Reading mutations in a minibinder against a HigB toxin

The target, a bacterial HigB family toxin from a type II toxin-antitoxin system: MVIISQKPLREFWEQHPDAKEALSAWYAFVQESDWARHADVIRDYNTAEYTRDGRYVFNIRGNNYRLVARLHFATRTVFIRFVGTHQQYDRIDADTV

The starting binder, a helical miniprotein of 86 residues: MSAKEMRELGKEQEPIHMQLLEEEAGYFWFEMAYAHNVEDYKEAEKKYKRAVKAGDKRASYIYARKLVTIAVLLKLIKIMIKRQNQ

Computed backbone of the complex, before any changes:
Amino acid sequence: MVIISQKPLREFWEQHPDAKEALSAWYAFVQESDWARHADVIRDYNTAEYTRDGRYVFNIRGNNYRLVARLHFATRTVFIRFVGTHQQYDRIDADTV
Amino acid sequence: MSAKEMRELGKEQEPIHMQLLEEEAGYFWFEMAYAHNVEDYKEAEKKYKRAVKAGDKRASYIYARKLVTIAVLLKLIKIMIKRQNQ
């Protein structure tokens, strides 16, 4: 997959250093993945949730952090829309970020 | 993947990625996104060359598609940066 971009992850782990290893691992794994469909995402991240309009919510470092990405399978592209603590996630609308 | 196939894939992706990037307009990360995806391009280029040398057709195809996608996105991200600076 092509990820746009690592920037929001870096900004987040500069403020939450304990997230860096898990977010870096997610970024590296997804970069090397060739996800063509929903089942491929759930195969690799079985706790990921589809919300709306190509958006997936990933659990990072267990339930500590949430990452919302908008996936386009036809182009193999991933747009990072949100990364935050569980509490920050509760304050956003995952369907529209 | 041939150079012709890569060009045709790029033409197919360009309007899709333009629409997606317009939806991302207002995020300040476009300049850093450009820098990170330049590094992703260099890494994918190394892997592509390695796969071609090894005769690994499947990996060569995957990385060729990845190079096309990143090249299109870098072009369009520059357009978005120019729009934000006007």

The site centres on the target's strands, which offer nonpolar V2, I4 and F79 along with positively charged R70 and R81. Binder helix 1 lies against target T75, F79 and the two arginines. Helix 2 reaches the target helices bearing K7, R10, Q31 and E32, and helix 3 covers target V2 and I4.

All structures and outcomes here are computed, and none has been confirmed by experiment. Each mutant is made from the best design so far, called the parent, and compared with it.

Q: Binder K47, in helix 2, forms a salt bridge with target E32. What does K47N do?

A: The mutant ranks worse and is set aside. It cannot be placed on the target with confidence, so its contacts are unknown. A short, neutral asparagine probably cannot replace the attraction between lysine and glutamate.

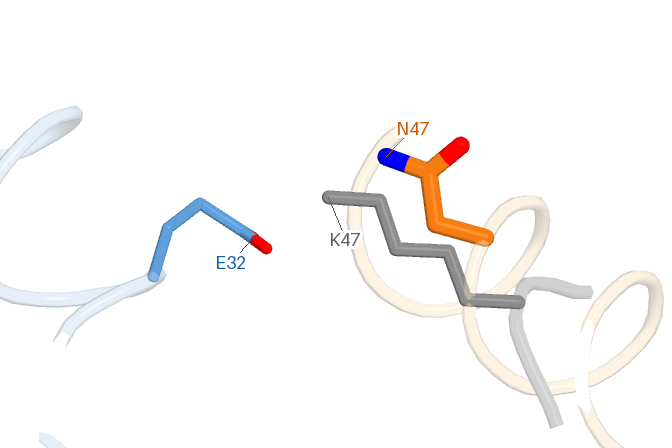
K47N near target E32, with the mutant laid onto the parent's pose, the old side chain in gray, the new in orange and the target residue in blue. Here and below, any dashes link polar atoms that lie close in one sampled model; the text counts only contacts that most of the models share.

Q: In helix 3, binder K66 rests on target V2 and hydrogen-bonds to the backbone of target Q31. How does K66Q fare?

A: It is predicted to bind better and becomes the parent. Glutamine keeps both contacts, and binder E39 gains a salt bridge with target R10. Neither local contact requires a charge, so a neutral side chain may be easier to bury here.

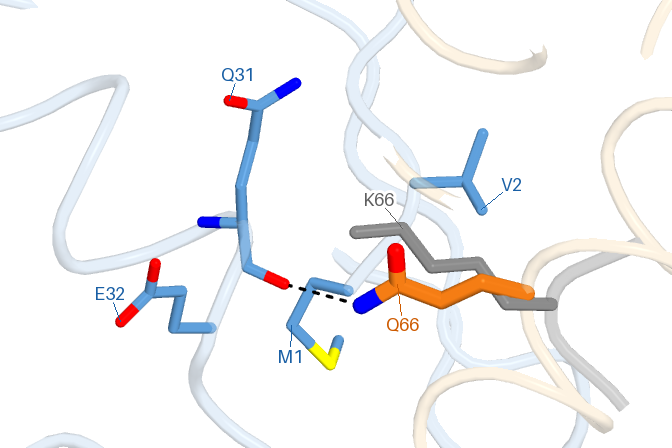
K66Q with target M1, V2, Q31 and E32.

Q: Binder M32, in helix 2, lies against target K7. What comes of introducing a ring with M32Y?

A: The ranking hardly moves, and the parent stays. Tyrosine lies against the same lysine, while binder H36 loses touch with target R10. The ring seems to offer little here beyond what methionine supplies.

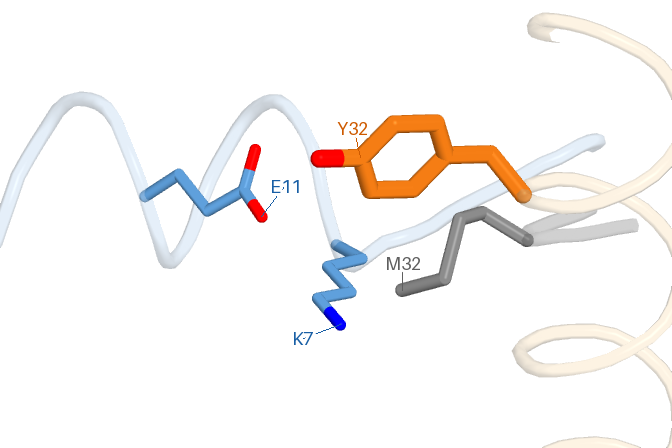
M32Y beside target K7 and E11, with the parent laid onto the mutant's pose.

Q: Binder H17, in helix 1, sits on target T75 and T77. What happens with H17L?

A: This mutant is predicted to bind far better and is the new parent. Leucine touches only target T75, so added contacts do not explain the gain. Perhaps the rigid, polar histidine ring fits poorly against the threonines, and a side chain without a ring settles more easily.

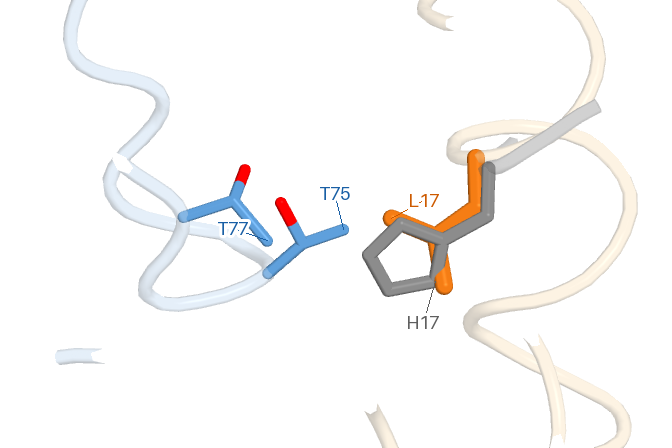
H17L with target T75 and T77.

Q: Binder F28, in the loop after helix 1, leans on target F79. How does F28I compare?

A: It ranks far better, and the mutation is carried forward. Isoleucine still meets target F79, and binder W29, H36 and D40 gain packing against target K7, Q6 and Y27, respectively. The smaller, branched side chain may let the loop and helix 2 sit closer while preserving the nonpolar contact.

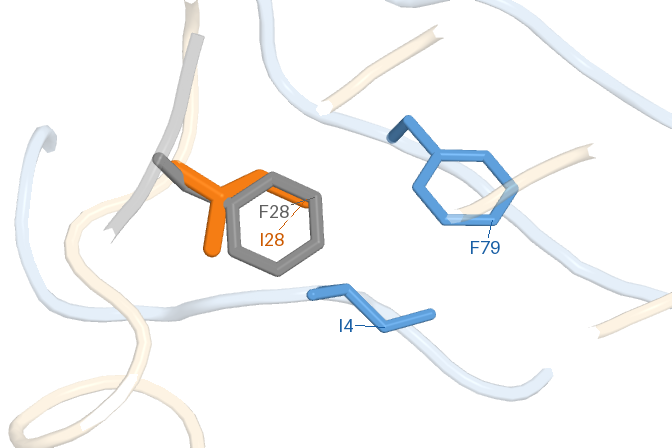
F28I with target I4 and F79.

Q: Binder L20 covers target H72 and F79, and binder Y27 lies along target R81 while hydrogen-bonding to the backbone of target T96. In helix 2, M32 meets target K7, and A33 grazes target I4 and S5. What is the effect of L20A/Y27R/M32Y/A33S?

A: Together they are expected to hurt, and none is kept. Binder A20 and S33 retain their neighbours, and Y32 adds target S5 and a hydrogen bond to target R10. Binder R27 loses the backbone bond and puts a positive charge beside target R81. Among other shifts, binder E24 loses a salt bridge to target R70. Charge repulsion and thinner cover over target F79 are plausible causes, but no mutation can be singled out.

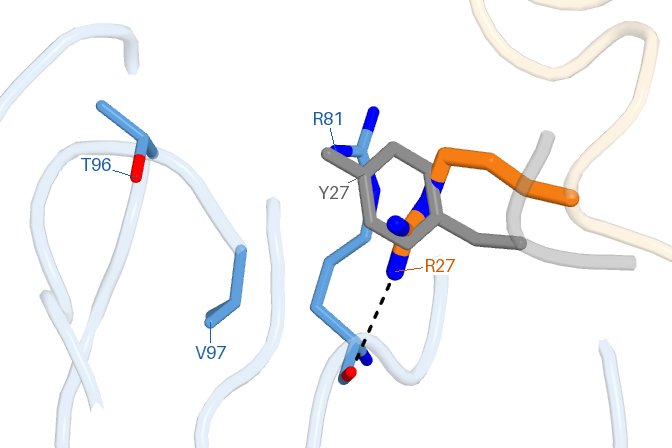
Y27R with target R81, T96 and V97.

Q: Binder D40, in helix 2, hydrogen-bonds to target Y27 and Q31 and presses against that tyrosine. How does D40W turn out?

A: Predicted binding is worse, so aspartate stays. Tryptophan touches target Q31 but makes neither bond. Although contacts appear elsewhere, binder H36 loses target K7 and R10, and binder N37 loses its bond to the backbone of target I3. The bulky ring probably disturbs this polar stretch of helix 2.

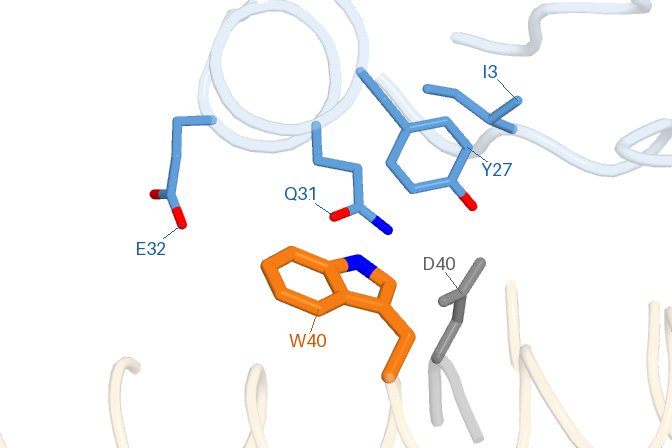
D40W with target I3, Y27, Q31 and E32.

Q: Binder W29 and M32 both touch target K7, binder H36 spans target Q6, K7 and R10, and binder N37 bonds to the backbone of target I3. What follows from W29D/M32Y/H36Q/N37L?

A: The combination is predicted to be advantageous, and all four enter the parent. Binder D29 forms a salt bridge with target K7, while binder Y32 lies on target S5 and K7 and hydrogen-bonds to target R10. Binder Q36 touches target S5 and bonds to target Y27 and the backbone of target I3 and Q6. Binder L37 only brushes target V2, and binder D40 lets go of target Y27. The new charge pair and hydrogen bonds likely outweigh the losses, though the credit belongs to the group.

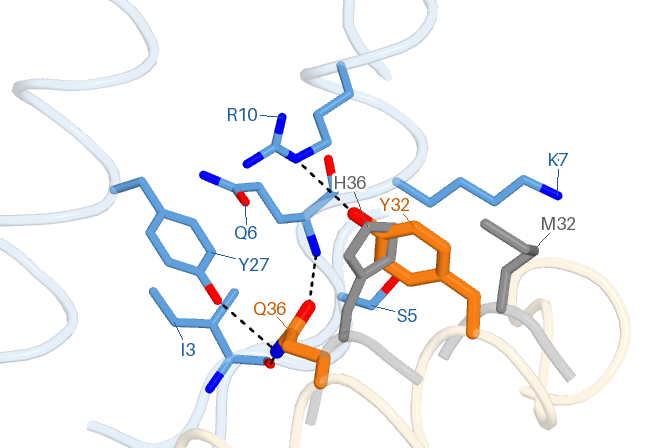
H36Q and M32Y with target I3, S5, Q6, K7, R10 and Y27.

Q: Binder Y32 now touches target S5 and K7 and bonds to target R10. Does Y32W change anything?

A: It ranks about the same, and tyrosine remains. Tryptophan spreads over target S5, Q6, K7 and R10 without the hydrogen bond, so broader packing may offset the lost polar contact.

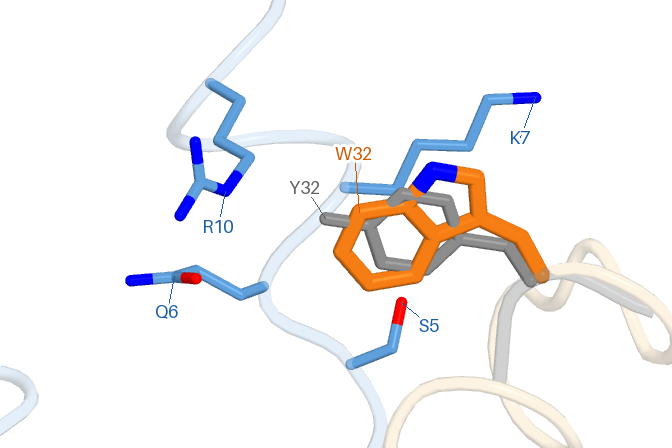
Y32W with target S5, Q6, K7 and R10.

Q: Binder E23, in helix 1, makes a salt bridge with target R70. Where does E23N rank?

A: It comes out roughly level with the parent and is not adopted. Asparagine has no lasting contact with the target. The bridge appears dispensable, possibly because binder E24 also pairs with that arginine.

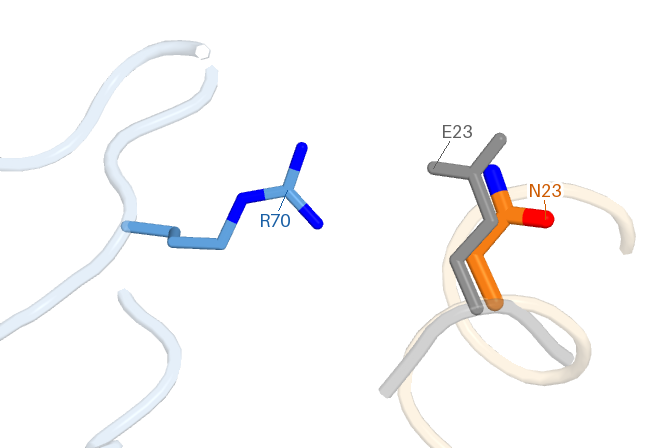
E23N beside target R70.

Q: Binder Q13, in helix 1, rests against target T75. What does adding a charge with Q13E do?

A: The mutation is predicted to be tolerated without benefit, so the parent stands. Glutamate makes the same contact and finds no charged partner, which may explain the indifference.

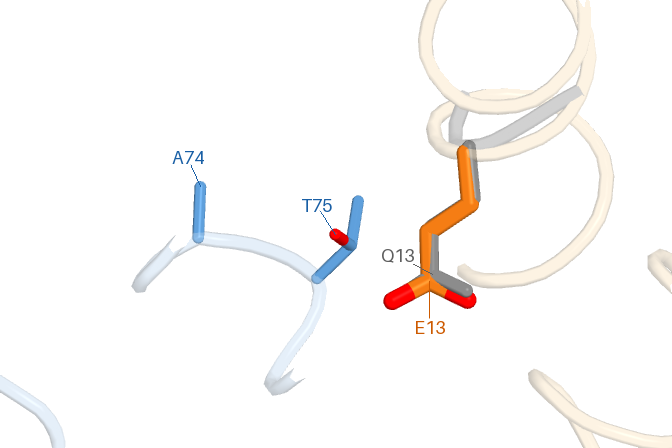
Q13E with target A74 and T75.

Q: Binder L17 also touches target T75. What happens when L17Q makes it polar?

A: Predicted binding is about the same, and leucine is retained. Glutamine keeps the contact and adds a hydrogen bond to target T77. This suggests that the earlier gain owes more to removing histidine than to making the position nonpolar.

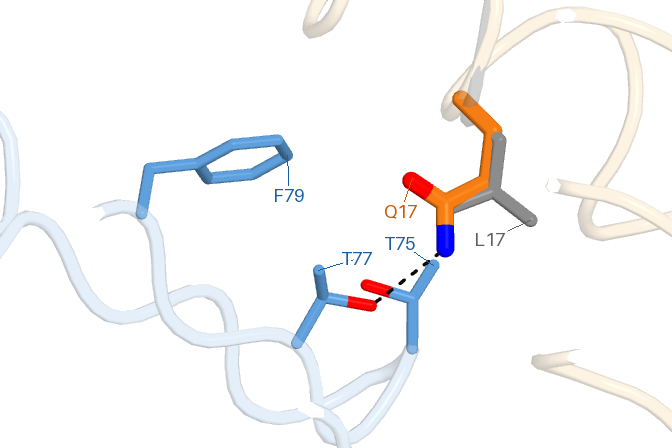
L17Q with target T75, T77 and F79.

Q: Starting again from binder L17 on target T75, how does L17Y do?

A: It ranks worse and is dropped. Tyrosine packs against target T75 and bonds to its backbone, so the local contacts do not explain the decline. With histidine and tyrosine both behind leucine, and glutamine level with it, the position seems to disfavor rigid rings.

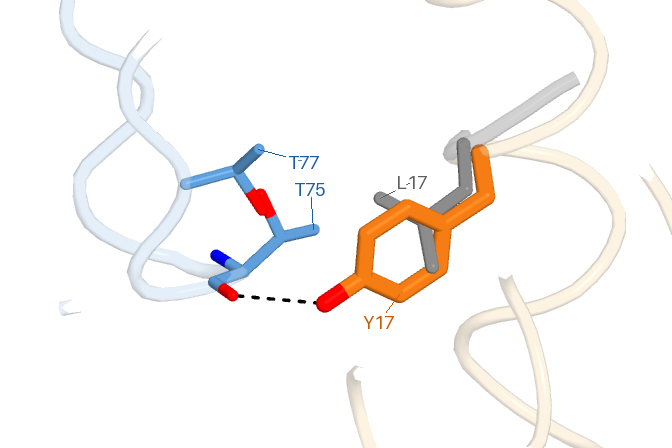
L17Y with target T75 and T77.

Q: Binder I62, in helix 3, sets a nonpolar side chain against target D34. What does I62N bring?

A: It is expected neither to help nor to hurt, and is not kept. Asparagine hydrogen-bonds to the aspartate, but that bond may merely replace ones both groups could make with water.

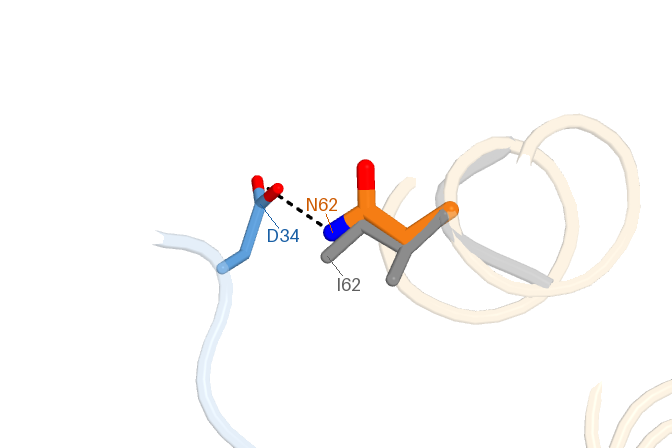
I62N beside target D34.

Q: Binder R65, in helix 3, bonds to the backbone of target A74 and sits near the positive charge of target R76. How does R65K fare?

A: There is little difference in rank, and arginine stays. Lysine loses the backbone bond and leaves the like charges close together, so that bond probably contributes little.

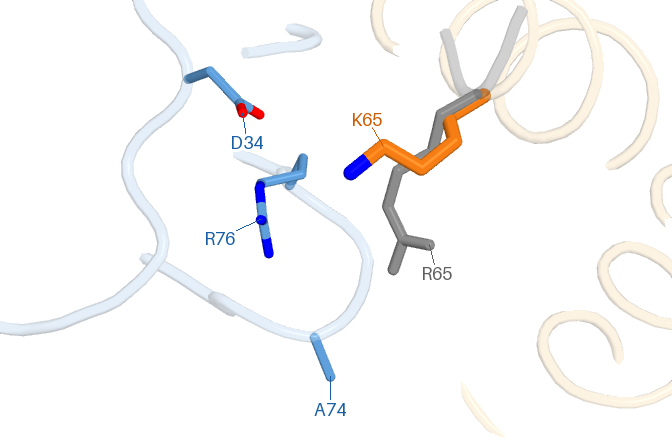
R65K with target D34, A74 and R76.

Q: In the current parent, binder Q66 only skims target M1, V2 and Q31. What is the result of Q66V?

A: Valine is predicted to be tolerated, though it does not displace the parent. It makes only glancing contact with target V2. Since two quite different neutral residues serve alike, the benefit of K66Q may come from removing lysine.

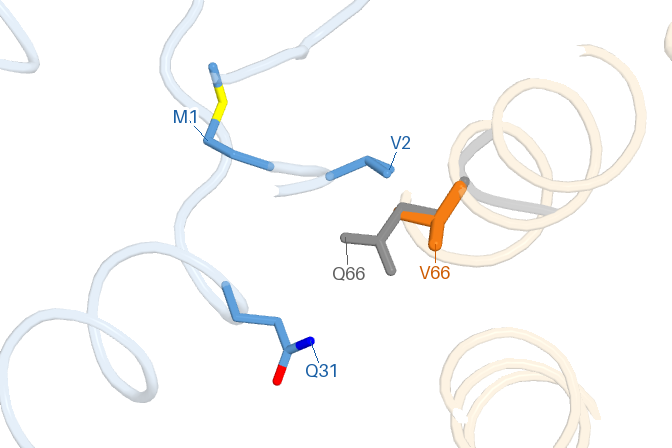
Q66V with target M1, V2 and Q31.

Q: Binder Q13 still meets target T75. What if Q13M makes it nonpolar?

A: The mutant ranks alongside the parent, which is retained. Methionine touches the same threonine, as glutamine and glutamate do, suggesting that this contact is insensitive to polarity.

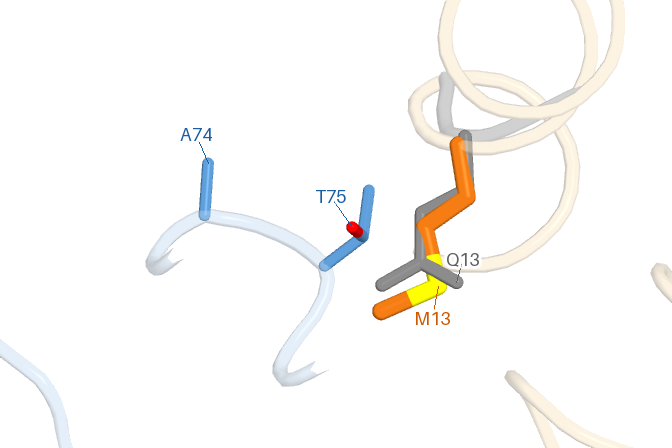
Q13M with target A74 and T75.

Q: Binder E24, in helix 1, forms salt bridges with target R70 and R81 and lies against target R70 and F79. What does shortening it with E24D do?

A: Binding is predicted to be essentially unchanged, and glutamate stays. Aspartate gives up packing against target R70 but keeps both bridges and the contact with target F79. The exact length of the acid seems unimportant.

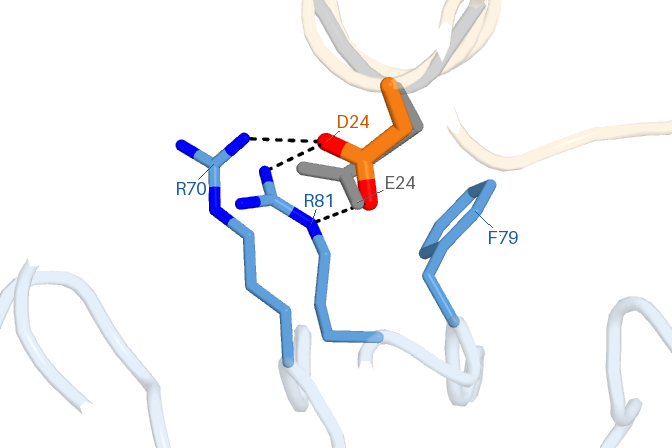
E24D with target R70, F79 and R81.

Q: Binder I16 touches target T75, and binder L20 covers target H72 and F79. In helix 3, Y63 hydrogen-bonds to target E32 and T69 rests on target V2. How does I16Y/L20Q/Y63R/T69I compare?

A: It ranks about the same and is not carried forward. Binder Q20 keeps its packing and adds hydrogen bonds to target T75 and T77, while binder R63 forms a salt bridge with target E32. Binder Y16 and I69 make only faint contact, and binder L73 loses target I4. Polar gains may balance packing losses, but the individual effects cannot be separated.

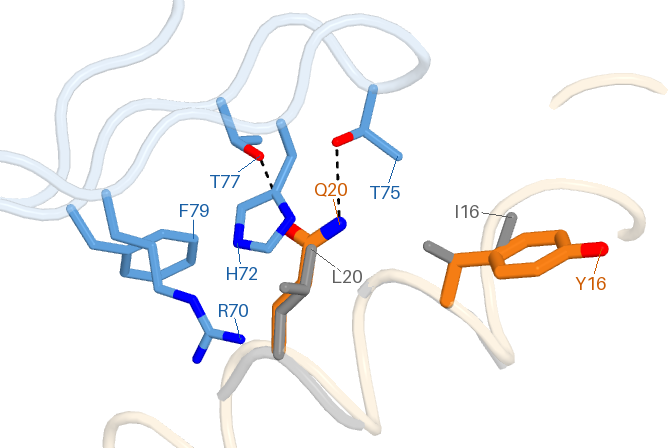
L20Q and I16Y with target R70, H72, T75, T77 and F79.

The best design overall carries H17L/F28I/W29D/M32Y/H36Q/N37L/K66Q. It is predicted to bind far better than the start, and its interface is modelled with confidence.

Its sequence: MSAKEMRELGKEQEPILMQLLEEEAGYIDFEYAYAQLVEDYKEAEKKYKRAVKAGDKRASYIYARQLVTIAVLLKLIKIMIKRQNQ

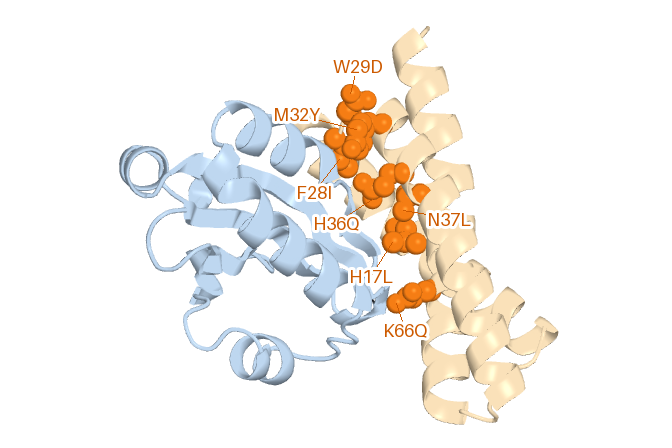
The whole final complex, with the target in pale blue, the binder in pale orange and side chains that differ from the start as orange spheres.

The predictions favor a binder that covers the target's strands with moderately sized, mostly nonpolar side chains. Binder L20 and I28 meet target F79, binder I28 and L73 meet target I4, and binder T69 and I70 meet target V2. The largest gains come from replacing rings: isoleucine in place of phenylalanine at binder position 28, and leucine in place of histidine at 17, where glutamine serves about as well.

Around this patch, they favor complementary charges and hydrogen bonds. An acid of either length at binder position 24 pairs with target R70 and R81, lysine at 47 pairs with target E32, and aspartate at 40 bonds to target Q31. Binder D29, Y32 and Q36, supported only as a group with L37, engage target K7, R10 and the nearby backbone. A neutral residue is preferred at binder position 66, while positions 13, 23, 32, 62 and 65 accept the single substitutions tried.

The predictions argue against aromatic rings at binder position 17, a bulky tryptophan at 40 and trading the lysine at 47 for asparagine. Less certainly, because the mutations come in one set, they also discourage shrinking binder L20 to alanine while placing a positive charge beside target R81.